# Side-chain replacements in a minibinder against ribonuclease VapC

The target is ribonuclease VapC from the Terrabacteria group.

Target sequence: MTSADSDPCLLDTSAAIAFVVGDHEHHSRTVEALRDRERGLSGHAAFETFSVLTRLPTPARLTPKTAARILATNFPHTRFLTAEGAAALLGSMAARGLAGGAVYNALVGAVALEHQLPLVTRDLRALGTYRRLGVSVELLS

Starting minibinder sequence: MKNMRKLSEEEEKEYKRLYTEFLDVQIGLRGDPEILEEVMEDLEKVIEEGNIDDLMKFFRETIEKYKNR

Structure prediction before any mutation:
Amino acid sequence: MTSADSDPCLLDTSAAIAFVVGDHEHHSRTVEALRDRERGLSGHAAFETFSVLTRLPTPARLTPKTAARILATNFPHTRFLTAEGAAALLGSMAARGLAGGAVYNALVGAVALEHQLPLVTRDLRALGTYRRLGVSVELLS
Amino acid sequence: MKNMRKLSEEEEKEYKRLYTEFLDVQIGLRGDPEILEEVMEDLEKVIEEGNIDDLMKFFRETIEKYKNR
Repeated sequence: MTSADSDPCLLDTSAAIAFVVGDHEHHSRTVEALRDRERGLSGHAAFETFSVLTRLPTPARLTPKTAARILATNFPHTRFLTAEGAAALLGSMAARGLAGGAVYNALVGAVALEHQLPLVTRDLRALGTYRRLGVSVELLS
Repeated sequence: MKNMRKLSEEEEKEYKRLYTEFLDVQIGLRGDPEILEEVMEDLEKVIEEGNIDDLMKFFRETIEKYKNR
């Protein structure tokens, strides 16, 4: 058996926000689901999460310094595409039928695929893109 | 934002639902940065000038306007 007590995963922005924002409706369940796992943000989702945290409705809004610390502390295993992986993904967009906002979901999903890690999401709209890419998805309710 | 009145249990549940749905809309608007910036500027005005009821109304209106984009 691998190191199952750490069971690594990547999160997209929807899951990450639920994990760190106490006023999020699904915060408690997300924390219960993920507290014992090795967690990382999935590429572009790291930048999206940082952006959202620094623009939260008051009083939960974080300074950039605090947001950076929260991300480093809660998501120490964040992963990114290699330059080659990024170029290959970009070159495949048309053939994959990806356009508009789905491009950002593809950026997130491609990281999980490249690193062979499951992607945790709450975003039902993104599932189509993740599954189109072949990502192993864990949907939180 | 002005001093927040105490919310009932029902109101707190509704607030969390609206807050959650607003965050989903915010994430979904990343592909349309001009609209997103306008939404976030309006949020800042509500936070500065309004109360919790104004904020919840802003969330409802924003969710309704953009949830299907």

All structures here are computed, and so is every verdict on whether a replacement helps, harms or maintains binding.

## Trial 1: L23F

Leu23, in the binder's first helix, rests against target Leu56. With phenylalanine in its place, the model finds the design about as likely to bind, and the starting design remains the running best.

The ring keeps Leu56 and also reaches target Ile17, Val21, His24 and Val52. Elsewhere, binder Ile27 picks up target Ser14, while binder Arg30 stops packing against target Glu48. This largely hydrophobic patch seems to accept a phenyl ring, but a wider set of contacts brings no net gain.

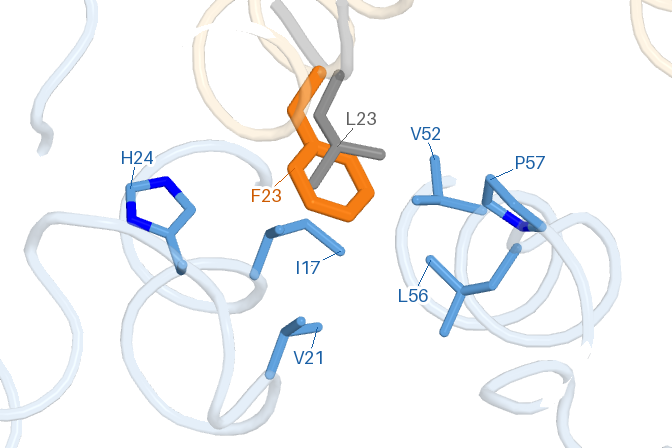
L23F among target Ile17, Val21, His24, Val52, Leu56 and Pro57, with the old side chain in gray, the new one in orange and target residues in blue. Dashes in these pictures mark polar contacts in a single prediction; the text counts only contacts that most of the models share.

## Trial 2: R30H

Arg30, further along the first helix, packs against target Glu48 and Tyr104, forms a salt bridge with Glu48 and hydrogen-bonds to Asn105. Replacing it with histidine makes the design far more likely to bind, by the model, and R30H enters the running best.

His30 retains only the packing against Glu48, so the contacts alone do not explain the gain. Possibly a compact ring fits more easily than a long, flexible arginine, whose charge is costly to bury.

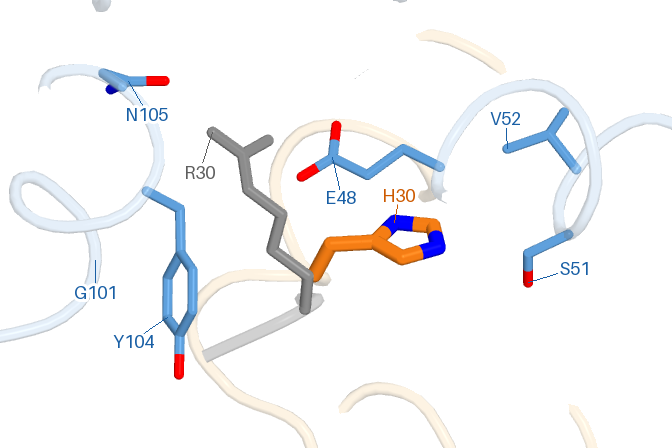
R30H near target Glu48, Ser51, Val52, Gly101, Tyr104 and Asn105.

## Trial 3: K67D

Lys67, in the binder's C-terminal tail, only grazes target Arg125 in the running best. Aspartate here leaves the predicted chance of binding essentially unchanged and is not kept.

Asp67 makes no lasting contact with the target, and binder Ile47 loses its contact with target Pro57. A negative charge might seem a natural partner for Arg125, but the tail probably does not hold it where it could pair.

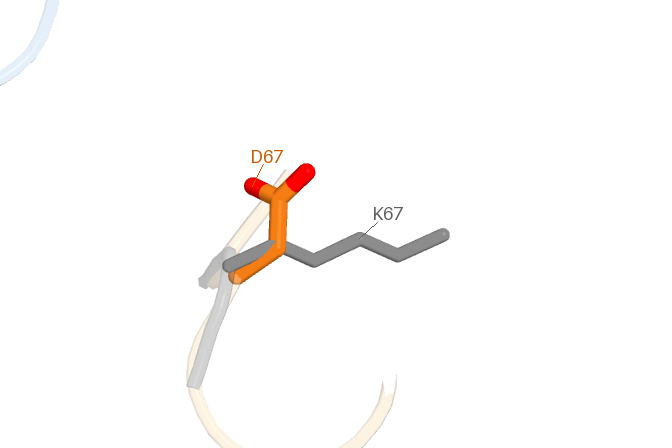
K67D, with no target residue close enough to be drawn.

## Trial 4: Q26F

Gln26, in the first helix, lies against target Val52. The phenylalanine variant is less likely to bind, by the model, so glutamine stays.

Phe26 touches Val52 and target Arg55, and binder His30 now meets Val52 too. However, binder Leu23 loses target Leu56, and binder Lys16 loses target Asp23. The rigid ring may make its own contacts at the expense of how the rest of the helix sits.

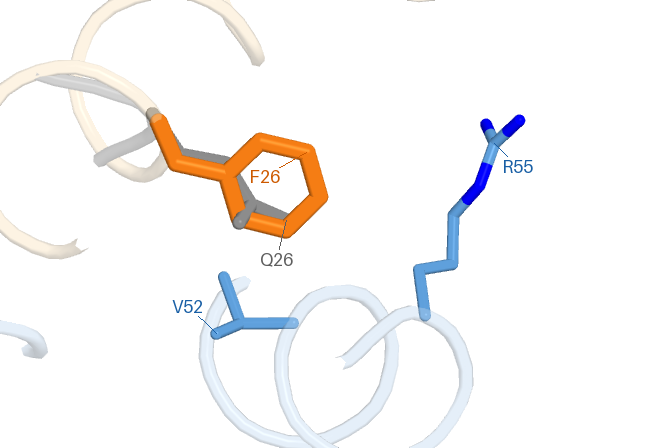
Q26F beside target Val52 and Arg55.

## Trial 5: Y19W

Tyr19, in the first helix, packs against target Val21, Asp23 and Pro57. When it becomes tryptophan, the model rates the design far less likely to bind, and the replacement is dropped.

Trp19 keeps all these partners and adds target Ala60, so no missing contact accounts for the decline. The larger ring system may crowd the space between the target loops carrying Asp23 and Pro57.

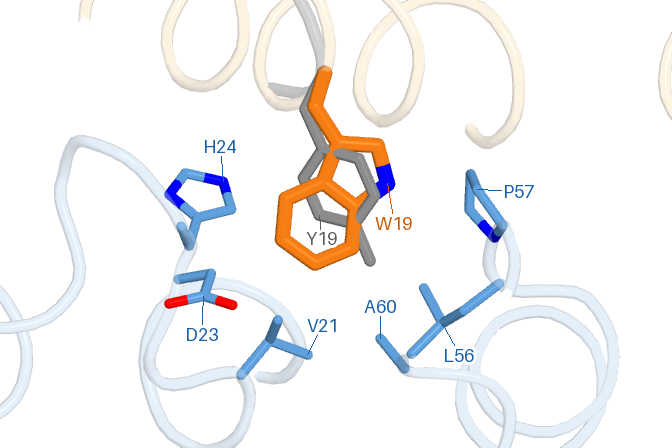
Y19W with target Val21, Asp23, His24, Leu56, Pro57 and Ala60.

## Trial 6: L23W

Binder Leu23, still resting on target Leu56, is replaced with tryptophan. Binding becomes much less likely in the model, and the running best keeps its leucine.

The variant cannot be placed on the target with confidence, so no new contacts can be read from it. Since phenylalanine was tolerated in the starting design, the indole may exceed the room available.

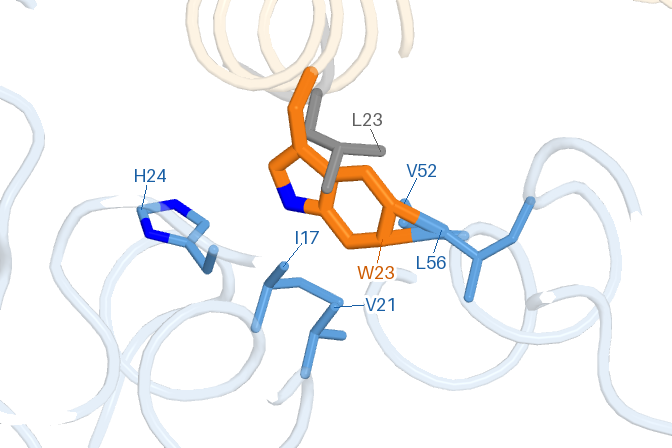
L23W with target Ile17, Val21, His24, Val52 and Leu56.

## Trial 7: D24W

Asp24, in the first helix, forms a salt bridge with target Arg122. By the model, a tryptophan here leaves the design far less likely to bind, and aspartate is retained.

The salt bridge is gone, and Trp24 only brushes target Asp123 and Arg125. Binder His30 gains a contact with target Ser51. The likely problem is that a charge pair has been traded for a bulky group with little to pack against on this charged surface.

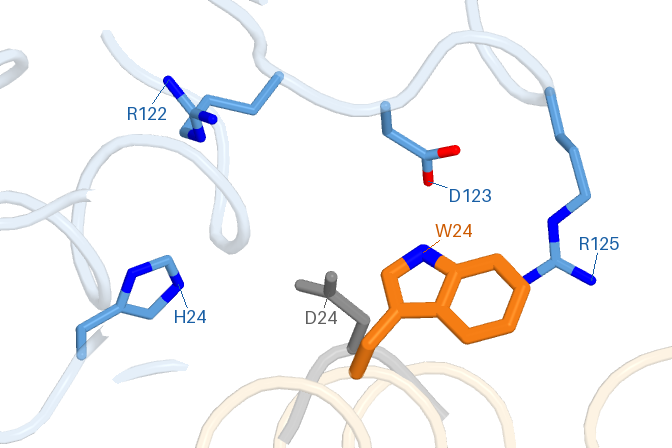
D24W near target His24, Arg122, Asp123 and Arg125.

## Trial 8: L23N

This trial replaces binder Leu23, the partner of target Leu56, with asparagine. The modelled likelihood of binding falls sharply, and the running best stands.

No reliable bound arrangement emerges. Asparagine is close to leucine in size, which points to polarity as the cause: an amide would give up water for a mostly hydrophobic patch. It also favors a helix less than leucine does.

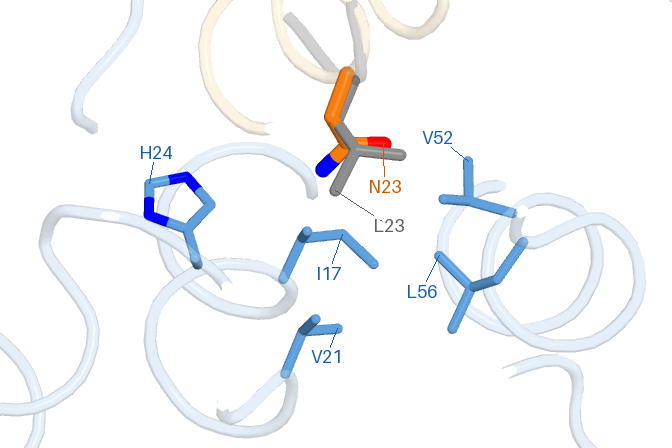
L23N, laid onto the earlier design's pose, with target Ile17, Val21, His24, Val52 and Leu56.

## Trial 9: K16L

Lys16, in the first helix, leans on target Asp23. The model considers a leucine variant neither more nor less likely to bind, and it is not carried forward.

Leu16 touches Asp23 as well, while binder Tyr19 loses target Val21. The lysine was packing rather than forming a salt bridge, which may be why its charge is dispensable.

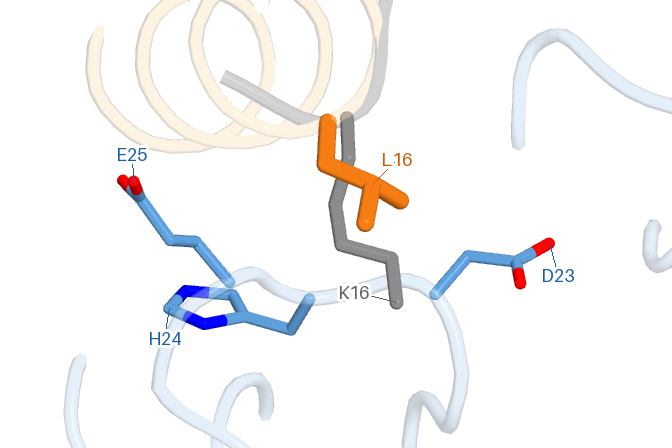
K16L next to target Asp23, His24 and Glu25.

## Trial 10: F59M

Phe59, in the binder's third helix, touches target Pro57. Methionine makes little difference to how likely the design is to bind, by the model, so phenylalanine remains.

Met59 has no persistent target contact. Binder Tyr19 gains a hydrogen bond to the Pro57 backbone but loses target Val21, and binder Lys16 loses target Asp23. These shifts may offset one another, or the contact from Phe59 may simply be minor.

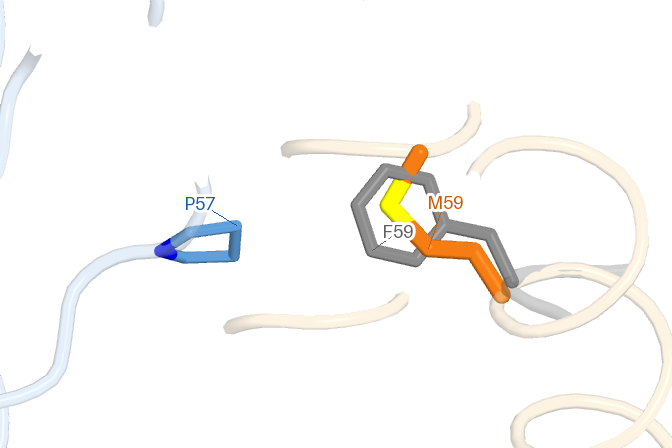
F59M beside target Pro57.

## Trial 11: I27M

Ile27, in the first helix, packs against target Thr13 and Ile17. With methionine there, the design is far less likely to bind according to the model, and isoleucine stays.

Met27 keeps Thr13 but exchanges Ile17 for Ser14. The salt bridge from binder Asp24 to target Arg122 disappears, as does the contact between binder Lys16 and target Asp23. A longer, unbranched chain probably seats the helix differently, disturbing interactions beyond its own site.

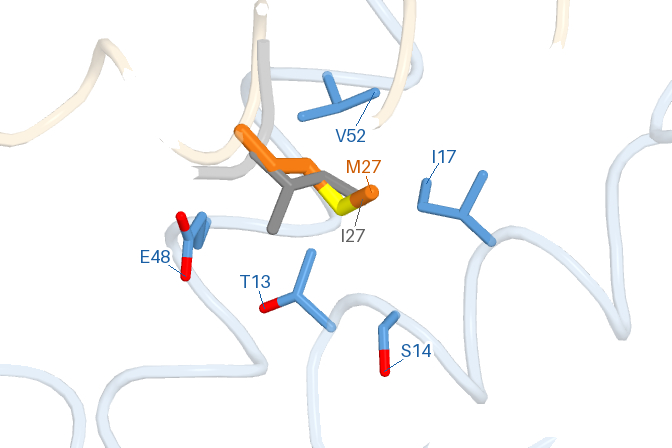
I27M among target Thr13, Ser14, Ile17, Glu48 and Val52.

## Trial 12: Q26A

Binder Gln26, which lies against target Val52, is shortened to alanine. The model judges this variant much less likely to bind, and it is set aside.

Ala26 no longer holds any contact with the target, and binder Lys16 loses target Asp23. Together with Q26F, this suggests that the site needs enough length to reach Val52, without the bulk of a phenyl ring.

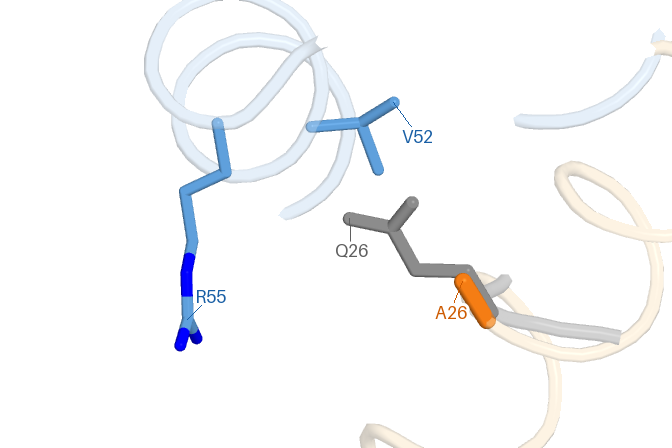
Q26A facing target Val52 and Arg55.

## Trial 13: I27S

Serine replaces binder Ile27, which sits against target Thr13 and Ile17. The chance of binding drops steeply in the model, leaving the running best as it is.

The prediction does not settle on a trustworthy pose. A small, polar serine presumably cannot supply the hydrophobic surface that isoleucine presents to this target helix.

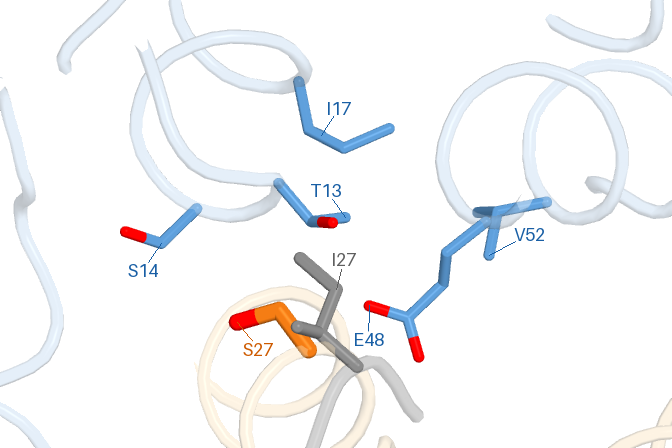
I27S with target Thr13, Ser14, Ile17, Glu48 and Val52.

## Trial 14: I27L

Binder Ile27, in contact with target Thr13 and Ile17, becomes its isomer leucine. By the model, the design is far less likely to bind, and the replacement is discarded.

Leu27 keeps Thr13 and touches target Glu48, but loses Ile17, as methionine did. Size and hydrophobicity are almost unchanged, so shape is the probable cause. Isoleucine branches closer to the backbone, which may be what lets it meet Thr13 and Ile17 together.

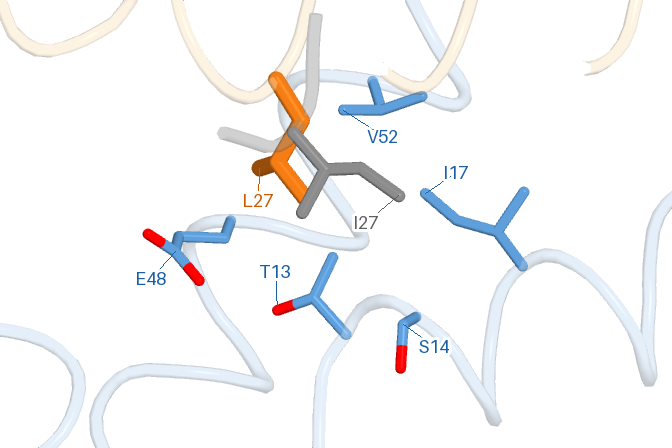
I27L among target Thr13, Ser14, Ile17, Glu48 and Val52.

## Trial 15: L43Q

Leu43, in the binder's second helix, packs against target Pro57. Glutamine here makes the design more likely to bind, by the model, and L43Q joins R30H in the running best.

Gln43 still rests on Pro57 and adds a hydrogen bond to the backbone of target Arg55, although binder Lys16 loses target Asp23. The gain plausibly comes from glutamine's double role: its methylene groups can pack while its amide satisfies a backbone group that leucine cannot.

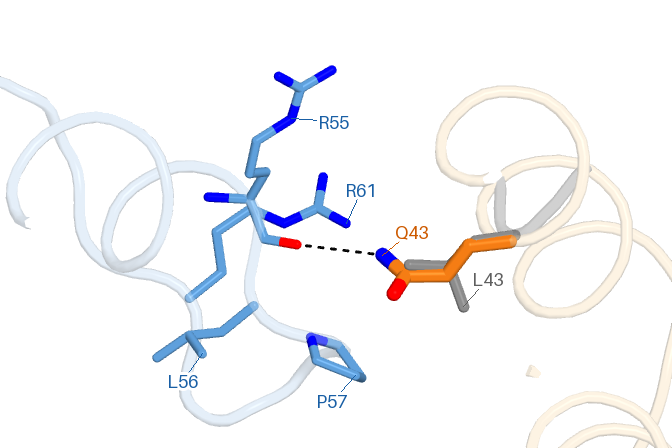
L43Q beside target Arg55, Leu56, Pro57 and Arg61.

## Trial 16: M1L

Met1, at the binder's N-terminus, has no regular contact with the target. The leucine variant is about equally likely to bind in the model and is not adopted.

Leu1 also stays clear of the target. An exchange of similar side chains away from the interface probably has little to act on.

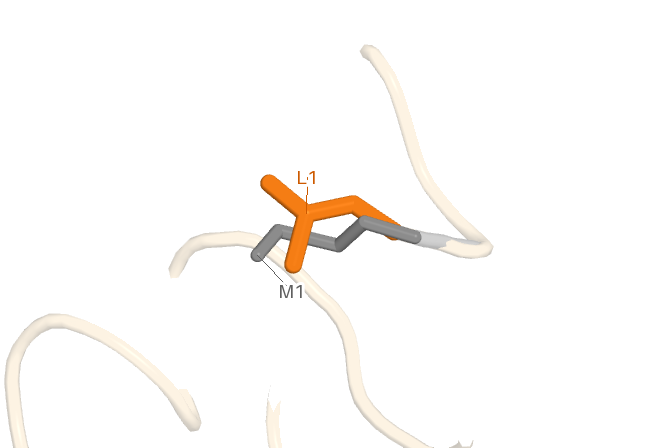
M1L, with no target residue near enough to be shown.

## Trial 17: Y19L

Binder Tyr19, which packs against target Val21, Asp23 and Pro57, is replaced with leucine. The model finds the design more likely to bind, and Y19L is added to the running best.

Leu19 keeps Asp23 and Pro57 but lets go of Val21. Binder Lys16 regains target Asp23 and binder Arg17 reaches target Glu25, while binder Gln43 and Phe59 stop packing against Pro57. Given the result with tryptophan, a smaller side chain may let this part of the helix settle more comfortably against the target's Asp23–Glu25 loop.

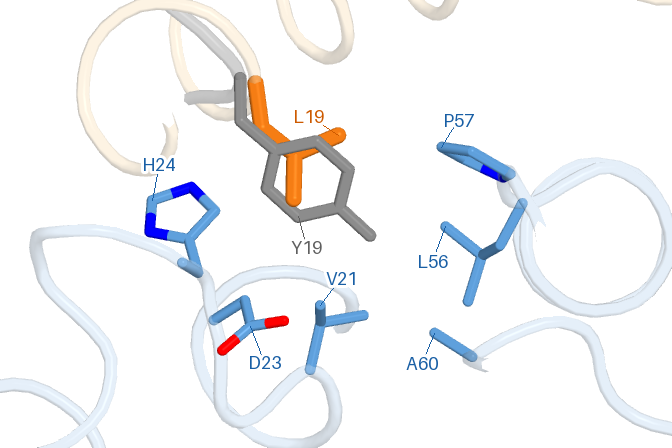
Y19L with target Val21, Asp23, His24, Leu56, Pro57 and Ala60.

## Trial 18: L23Y

Binder Leu23, packed against target Leu56, becomes tyrosine. This variant is far less likely to bind, by the model, and leucine is kept.

Tyr23 touches target Ile17, Val21, His24 and Leu56, much as phenylalanine did, though it misses Val52. Binder Lys16 gains target Glu25, and binder Arg69 loses its backbone hydrogen bond to target Arg125. The hydroxyl may add unwelcome length and polarity, in keeping with the tryptophan and asparagine results. Phenylalanine was tested in the starting design, however, so the comparison does not isolate the hydroxyl.

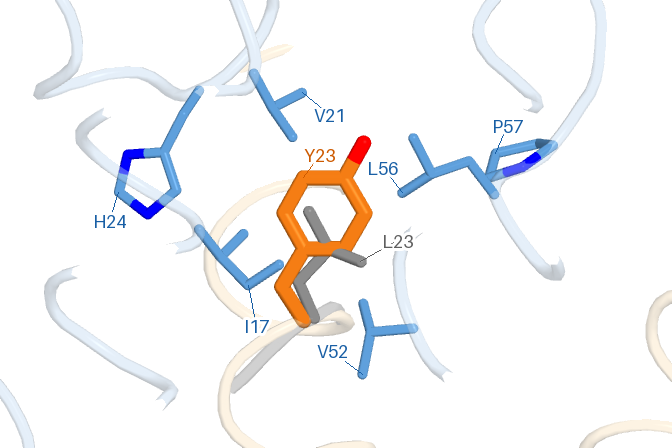
L23Y among target Ile17, Val21, His24, Val52, Leu56 and Pro57.

## The final design

The best design overall carries Y19L/R30H/L43Q. By the model, it is far more likely to bind than the starting design, and its interface is predicted with confidence.

Final sequence: MKNMRKLSEEEEKEYKRLLTEFLDVQIGLHGDPEILEEVMEDQEKVIEEGNIDDLMKFFRETIEKYKNR

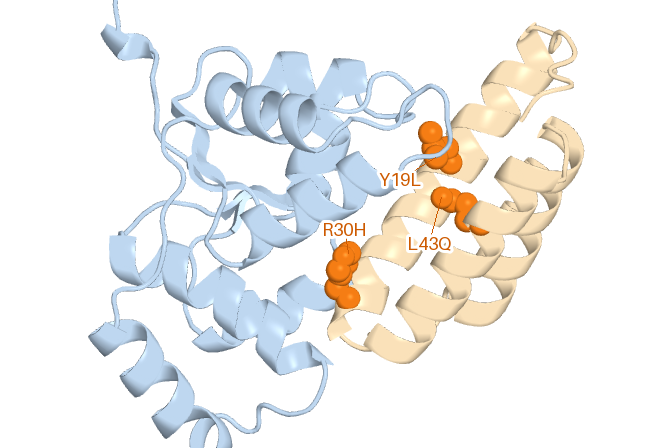
The whole final complex, with the target in pale blue, the binder in pale orange and the side chains that differ from the start as orange spheres.

## What this target wants from a binder

The predictions favor a first helix with closely fitted hydrophobic side chains. Binder position 27 wants isoleucine against target Thr13, Ser14 and Ile17, and even leucine or methionine is a poor substitute. Position 23 wants leucine against target Leu56. Phenylalanine was tolerated there in the starting design, but tryptophan, tyrosine and asparagine are best avoided. Between the target loops at Asp23 and Pro57, position 19 prefers leucine to tyrosine, and tryptophan is strongly disfavored.

Around these, the model favors particular polar residues: histidine at binder position 30 against target Glu48, aspartate at 24 paired with target Arg122, and glutamine at 43 bonded to the backbone of target Arg55. Position 26 does better with glutamine than with alanine or phenylalanine. The replacements tried at 1, 16, 59 and 67 matter little.

Other predicted contacts were never tested by replacement. Binder Thr20 hydrogen-bonds to the backbone of target Glu25, and the backbone of binder Arg69 to target Arg125. On the second helix, Glu37 and Glu44 form salt bridges with target Arg55 and Arg61, while Met40 and Ile47 pack against target Arg55 and Pro57, respectively.

Above all, the predictions favor fit over bulk. No replacement with phenylalanine, tyrosine or tryptophan helps, even when it touches more of the target, whereas each one that is kept uses a side chain of similar or smaller size.